# Fitting a helical minibinder to FliS

A tryptophan sits near the middle of this site on the flagellar protein FliS from Ferrimicrobium, its broad ring flanked by alanines, leucines and a second tryptophan. The binder is a 76-residue miniprotein of four helices. All structures and binding effects described here are computed, and none is measured.

Target sequence: MPSGRDSYKANAVGTASPAVRLVMVIDQLDASLARAQRGYEQNDLYEIHCSLMNAQAIVALLRDSLQLDIWDAAADIYRLYEFALDRLVRSNLNKDRTLLEEAQEVLLPLMDAWRKAAKMVSTDDLASLNS

Starting binder: MSDVLEELLGMSREERAEFLEEAYREIREAMERALERLPEDNPKAERIRELYRALFEGGEEMSDEEFAEFLREALR

The two are predicted to dock like this:
Amino acid sequence: MPSGRDSYKANAVGTASPAVRLVMVIDQLDASLARAQRGYEQNDLYEIHCSLMNAQAIVALLRDSLQLDIWDAAADIYRLYEFALDRLVRSNLNKDRTLLEEAQEVLLPLMDAWRKAAKMVSTDDLASLNS
Amino acid sequence: MSDVLEELLGMSREERAEFLEEAYREIREAMERALERLPEDNPKAERIRELYRALFEGGEEMSDEEFAEFLREALR
């Protein structure tokens, strides 16, 4: 059903900047978190497990890709990912929805920040800023 | 569908690190270039500067919740 994104993903693979690929990773994290919330709403333990394992893998990749010696906020973002990852793991172990919500409180603003920043690279935001 | 995640996880560890590290660098450099070209009192420059601080300069001695709020403010 959500095949509408295939067109911009095809552009990303062909000539895309790395920034567009970051947005695709962020979209996968967002989708995994939303699926986890639906799993809790339905008391579907398998769905909770699978979705949170995916979210954990994505957060770990985002964390491990940070360059802590290159920009000052990288350490802050790294710690935010570590906090979120701990909450996601514990949410899954304890089947505790509140822990998922704690992770989302810190992850959602960061995901939106990356999307907005990346859009400035992968669209004509620079060109519109000049005009 | 997990084609983006599968593609990323199908890369070597080094390829995954380079892929995302380049994205961060590309974003940082694009924002820095925009800030150099825009007047300091331009509203677009103000928003870009707030986001740049949030993503690349950060806040010192913040808890995770304080940092998340810092990001939310920068997104306005």

The central tryptophan is the target's Trp114. Each round changes the binder and is compared with the best design so far.

## Round 1: E26K

E26K is expected to hurt badly. The binder's Glu26, in helix 2, lies against the target's Pro18 and Val121 and hydrogen bonds to the backbone of Ala19. With lysine, the model finds no reliable way to seat the binder. Ala19 is near the start of a target helix, where exposed backbone NH groups generally favor a negative charge, so the charge reversal is a plausible cause. Glu26 stays.

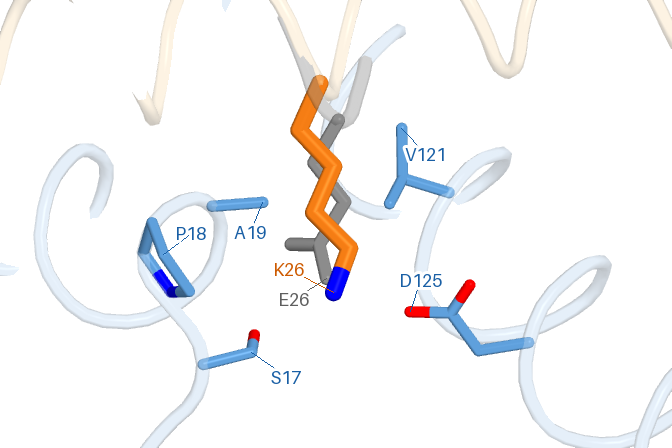
E26K beside the target's Pro18, Ala19 and Val121, with the old side chain in gray, the new one in orange and target residues in blue. Dashes in these pictures mark polar contacts in a single prediction; the discussion ignores those that don't recur across predictions.

## Round 2: I27Y

With I27Y, the design is far less likely to bind, by the model. The binder's Ile27, also in helix 2, nestles among the target's Ala19, Ala117, Ala118 and Val121. The tyrosine variant has no dependable placement. These small side chains probably form a shallow hollow that suits isoleucine but has no room for a long ring with a polar tip. Ile27 is kept.

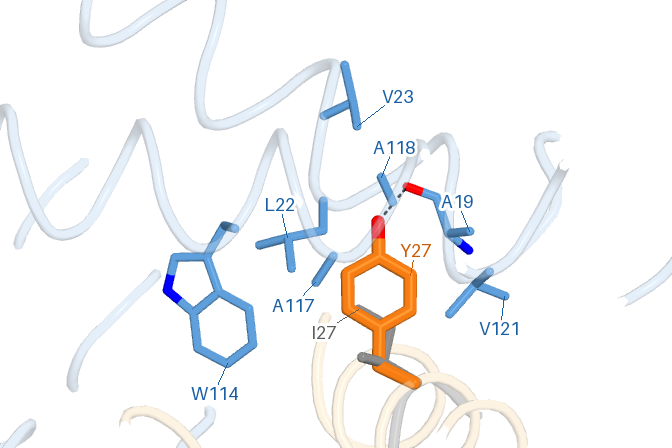
I27Y among the target's Ala19, Trp114, Ala117, Ala118 and Val121.

## Round 3: L5I/L75A

L5I/L75A is computed to be favorable. In helix 1, Leu5 touches the target's Ile58, and Ile5 reaches Asn54 as well. In helix 4, Leu75 lies across the target's Pro109, Asp112, Ala113 and Lys116. Ala75 still meets Asp112 and Ala113, and its backbone hydrogen bonds to Lys116. Elsewhere, the binder's Met62 loses a backbone hydrogen bond to the target's Arg79.

A smaller side chain may let helix 4 settle closer, or the branched isoleucine may fit better, but the effects cannot be separated. Both changes are carried forward.

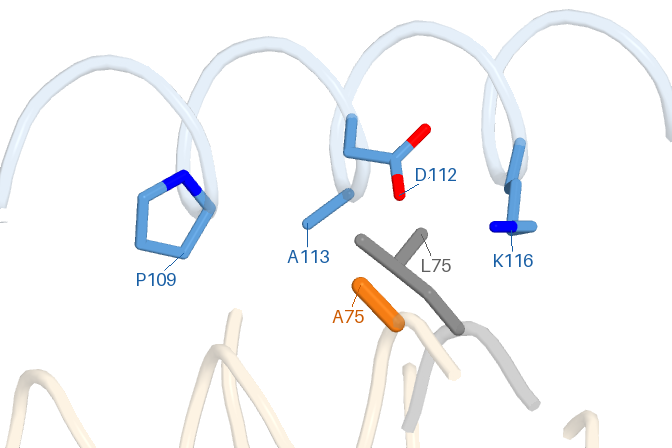
L75A with the target's Pro109, Asp112, Ala113 and Lys116.

## Round 4: Y24F

Y24F is expected to make little difference. The binder's Tyr24, in helix 2, sits among the target's Leu22, Ser65, Leu66, Trp71 and Trp114. Phenylalanine loses touch with Leu66 but keeps the rest, which suggests that the ring does the work and the hydroxyl is dispensable. Tyr24 remains.

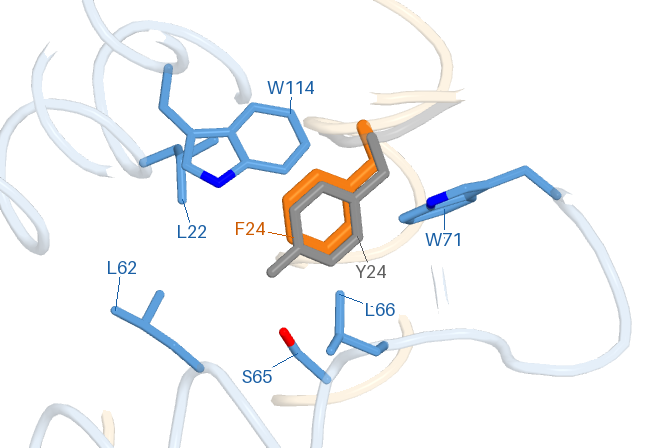
Y24F amid the target's Leu22, Ser65, Leu66, Trp71 and Trp114.

## Round 5: L55A

The computed effect of L55A is strongly unfavorable. From helix 3, the binder's Leu55 rests against the target's Ala113 and Trp114, while its backbone hydrogen bonds to Trp71. With alanine, the model cannot settle on a bound arrangement. Alanine has the same backbone, so the likely loss is the nonpolar bulk that covers Trp114. Leu55 is retained.

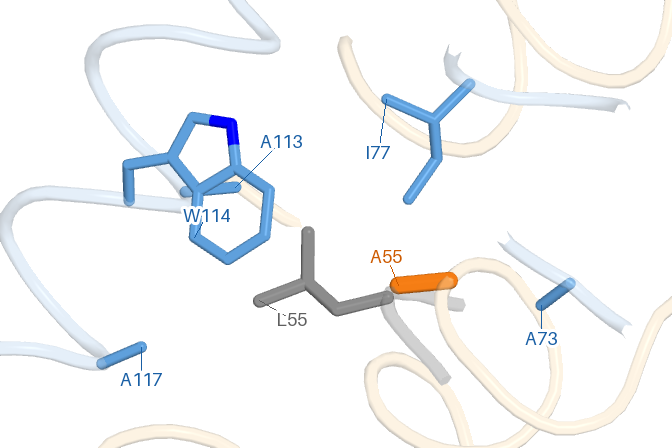
L55A next to the target's Ile77, Ala113, Trp114 and Ala117.

## Round 6: Y24F/E26K

Together, Y24F/E26K are expected to hurt severely. No trustworthy complex emerges, so neither the ring's contacts with the target's tryptophans nor the contacts near its Ala19 can be followed. Y24F alone is neutral and E26K alone is very damaging in the model, which points to the lysine. Neither change is adopted.

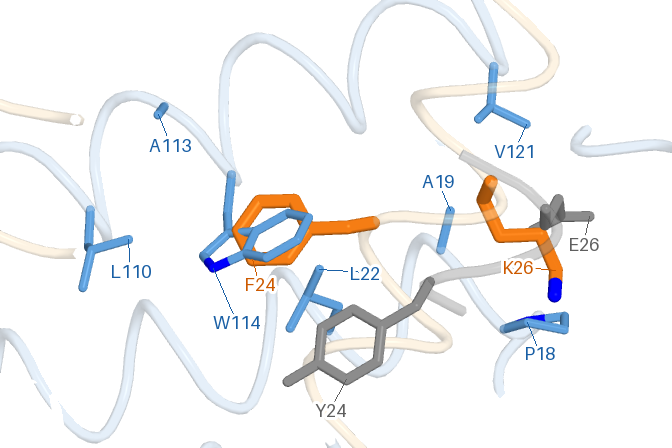
Y24F/E26K laid onto the earlier design's pose, near the target's Pro18, Ala19, Leu22 and Trp114.

## Round 7: A23V/L55H

A23V/L55H makes binding much less likely, by the model. The binder's Ala23, in helix 2, touches the target's Pro18, and Leu55 covers Ala113 and Trp114. The variant cannot be placed with any confidence. Polar histidine may be a poor substitute in a greasy pocket, consistent with the result for L55A, but valine could also crowd Pro18. Neither is tested alone, and both are dropped.

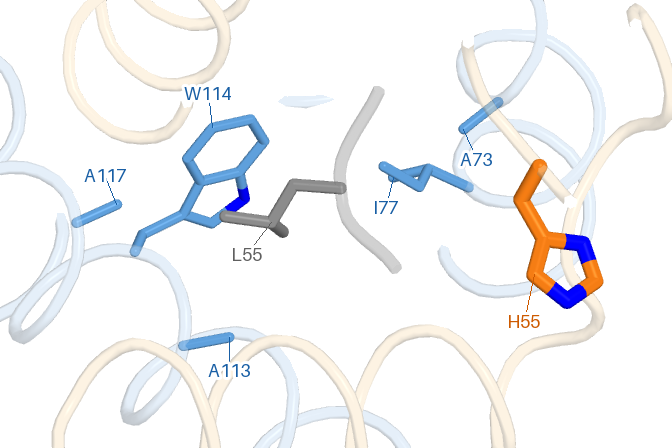
L55H laid onto the earlier design's pose, beside the target's Ile77, Ala113 and Trp114.

## Round 8: A68V

A68V is expected to help. The binder's Ala68, in helix 4, only grazes the target's Leu80, Val106 and Pro109. Valine makes real contact with Leu80 and Val106, its extra methyl groups apparently filling a nonpolar gap. One turn along, the binder's Arg72 gains a salt bridge to the target's Glu105. Val68 joins the best design so far.

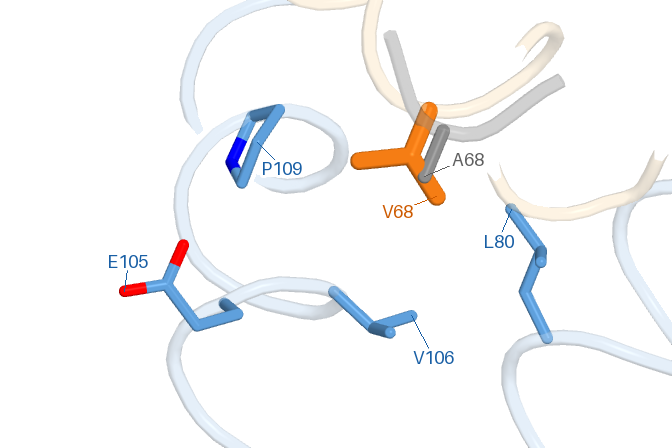
A68V facing the target's Leu80, Glu105, Val106 and Pro109.

## Round 9: E18R/E21Q

By the model, E18R/E21Q leaves binding about as likely as before. Both positions are in helix 2, and position 18 has no lasting contact with FliS as either residue. Gln21 lies against the target's Gln67, as Glu21 does, and adds a hydrogen bond to the backbone of Ser65.

The binder's Arg13 and Glu22 gain salt bridges to the target's Asp64 and Arg21, while its Leu8 and Phe19 lose nonpolar contacts. These shifts may cancel out. The pair is not kept.

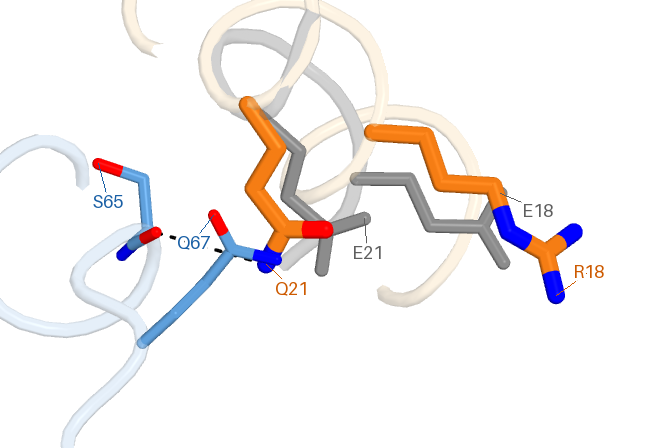
E18R/E21Q with the target's Ser65 and Gln67.

## Round 10: E21Q

On its own, E21Q is computed to be neutral. The binder's Gln21 again touches the target's Gln67, this time without the hydrogen bond to Ser65. Acid and amide are similar in shape, and the charge seems to matter little at this polar edge. Glu21 stays.

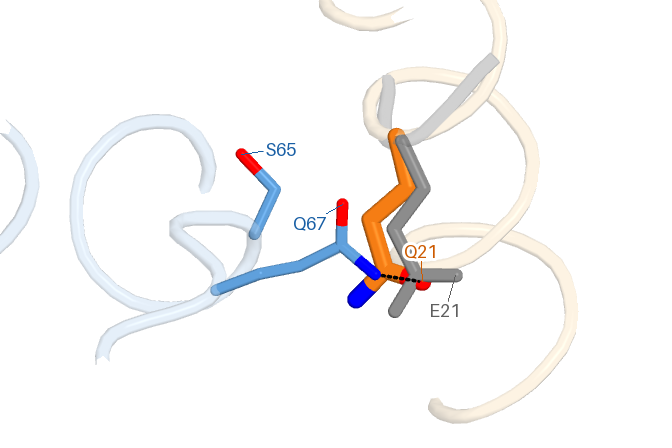
E21Q near the target's Ser65 and Gln67.

## Round 11: E26D

E26D is expected neither to help nor to hurt. The shorter Asp26 still touches the target's Pro18, but gives up Val121 and the hydrogen bond to Ala19. That bond is therefore not essential in the model. Since aspartate is tolerated and lysine is not, charge probably matters more here than reach. Glu26 is kept.

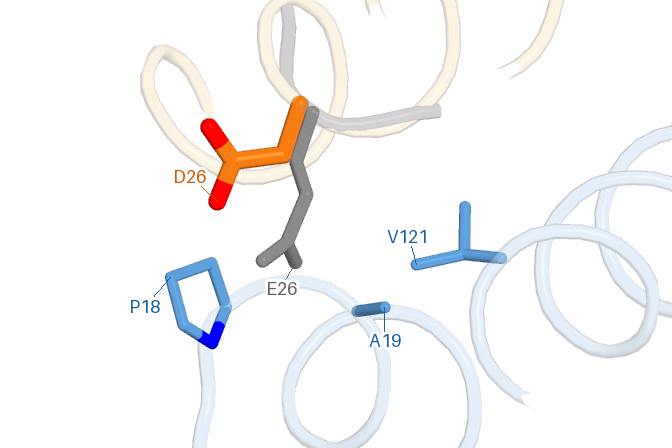
E26D beside the target's Pro18, Ala19 and Val121.

## Round 12: F67H

The computed outlook is much the same with F67H. In helix 4, the binder's Phe67 spans the target's Asp76, Ile77 and Leu80, whereas histidine keeps only Leu80. The binder's Gly59 also loses its backbone hydrogen bond to Asp76, while Arg13 gains a salt bridge to the target's Asp64. This partly polar patch appears to accept a smaller, more polar ring. Phe67 remains.

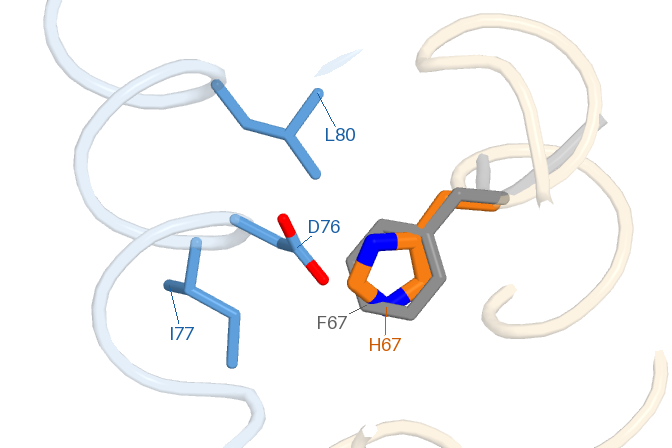
F67H with the target's Asp76, Ile77 and Leu80.

## Round 13: L8Y

L8Y has no clear computed effect. The binder's Leu8, in helix 1, touches the target's Ala57 and Leu61, and tyrosine meets only Leu61. Unlike position 27, this spot seems open enough to take a large ring, though it offers nothing in return. The change is set aside.

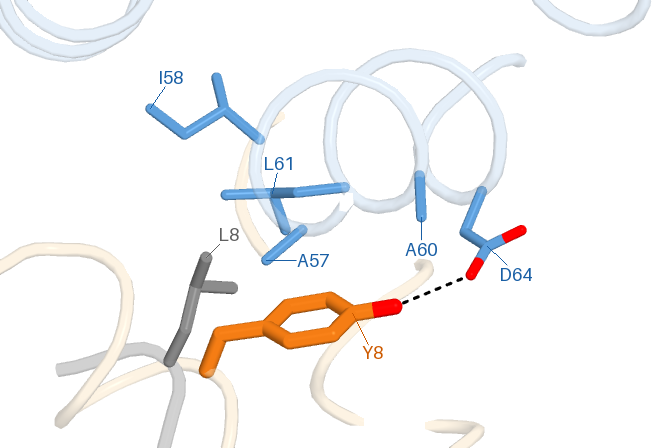
L8Y near the target's Ala57, Ile58 and Leu61.

## Round 14: L20F

With L20F, the design is more likely to bind, by the model. The binder's Leu20, in helix 2, contacts the target's Arg21, Leu22, Leu62 and Ser65, while phenylalanine concentrates on Leu22 and Ser65. Helix 1 adjusts too: Val4 trades the target's Gln28 for Met24, and Ile5 leaves Asn54 and reaches Val25 and Gln28.

The ring's own contacts do not explain the gain. It may act by reseating helix 1 on a more nonpolar surface. Phe20 is carried forward.

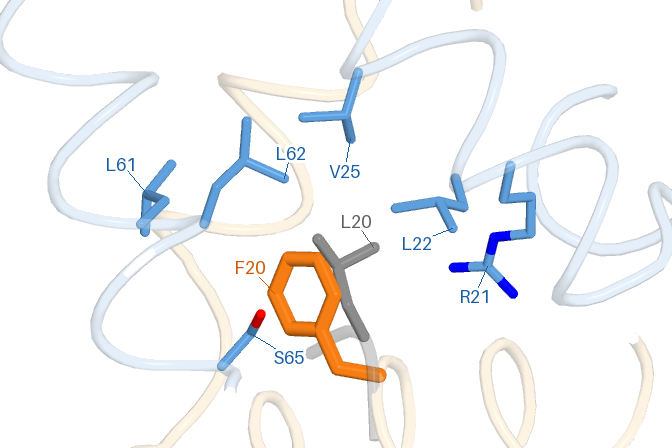
L20F among the target's Arg21, Leu22, Leu62 and Ser65.

## Round 15: R72P

R72P is computed to be unfavorable. The binder's Arg72, in helix 4, forms a salt bridge with the target's Glu105, hydrogen bonds to that residue's backbone and leans on Pro109. Proline keeps only the contact with Pro109. The lost polar links are a likely cause, although proline also tends to distort a helix. Arg72 stays.

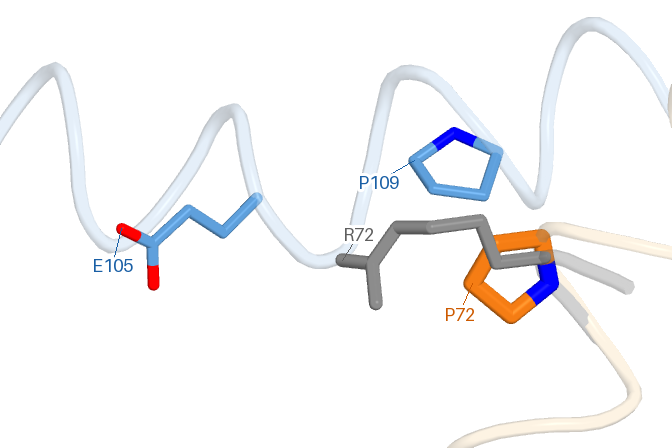
R72P opposite the target's Glu105 and Pro109.

## Round 16: E7D/R76E

E7D/R76E is expected to leave binding essentially unchanged. In helix 1, position 7 just brushes the target's Val13 with either acid. The binder's last residue hydrogen bonds to the target's Lys116 through its backbone, whether it is arginine or glutamate. This may be why the charge reversal brings no evident benefit. Neither change is kept.

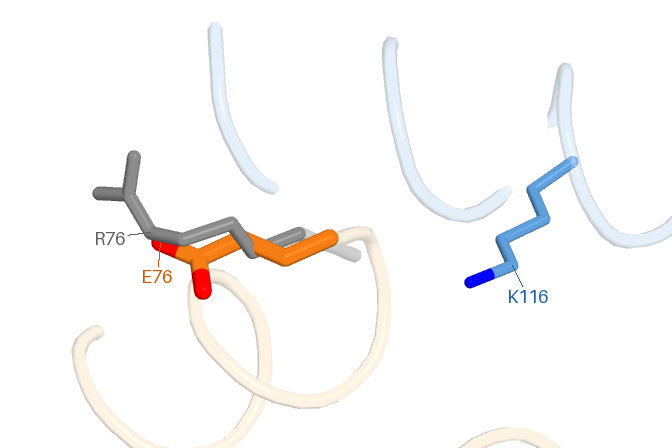
R76E beside the target's Lys116.

## Round 17: R37Y

For R37Y, the computed balance is about even. The binder's Arg37, late in helix 2, forms a salt bridge with the target's Asp124. Tyrosine instead touches and hydrogen bonds to Asn130, and the binder's Lys44 picks up contacts with the target's Ser128 and Leu129. One set of peripheral contacts seems to replace another of similar worth. Arg37 is retained.

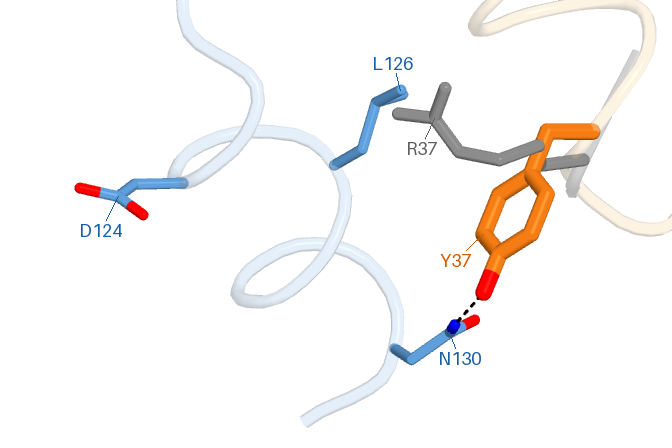
R37Y with the target's Asp124, Leu126 and Asn130.

## The resulting design

The best design overall comes from round 14 and carries L5I/L20F/A68V/L75A. By the model, it is far more likely to bind than the starting design, and its interface is predicted with confidence.

Final binder: MSDVIEELLGMSREERAEFFEEAYREIREAMERALERLPEDNPKAERIRELYRALFEGGEEMSDEEFVEFLREAAR

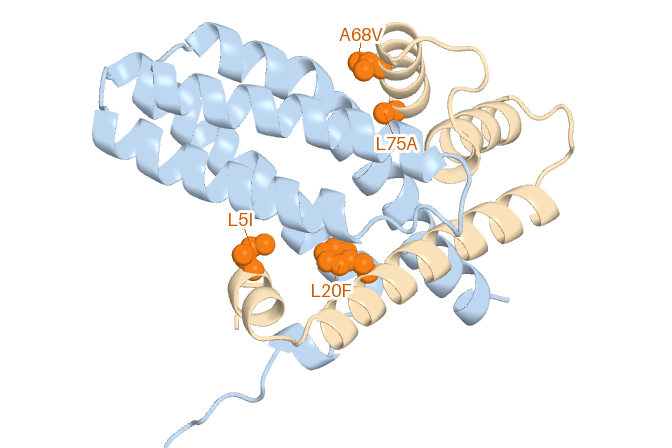
The whole final complex, with the target in pale blue, the binder in pale orange and side chains that differ from the start as orange spheres.

## What FliS asks of a binder

The predictions favor a closely fitted nonpolar center. That means leucine at binder position 55 over the target's Trp114, a compact aliphatic residue at 27 against Ala117 and Ala118, and either tyrosine or phenylalanine at 24 between Trp71 and Trp114. Around this center, they favor phenylalanine at 20 against the target's Leu22 and valine at 68 against Leu80. Isoleucine at 5 and alanine at 75 are supported only as a pair.

Among charged residues, the model prefers an acid of either length at binder position 26, near the target's Pro18 and Ala19, and arginine at 72, opposite Glu105. The substitutions tried at binder positions 7, 8, 18, 21, 37, 67 and 76 make little predicted difference. The choices to avoid, by these predictions, are lysine at 26, a bulky tyrosine at 27, alanine at 55, proline at 72, and valine at 23 combined with histidine at 55.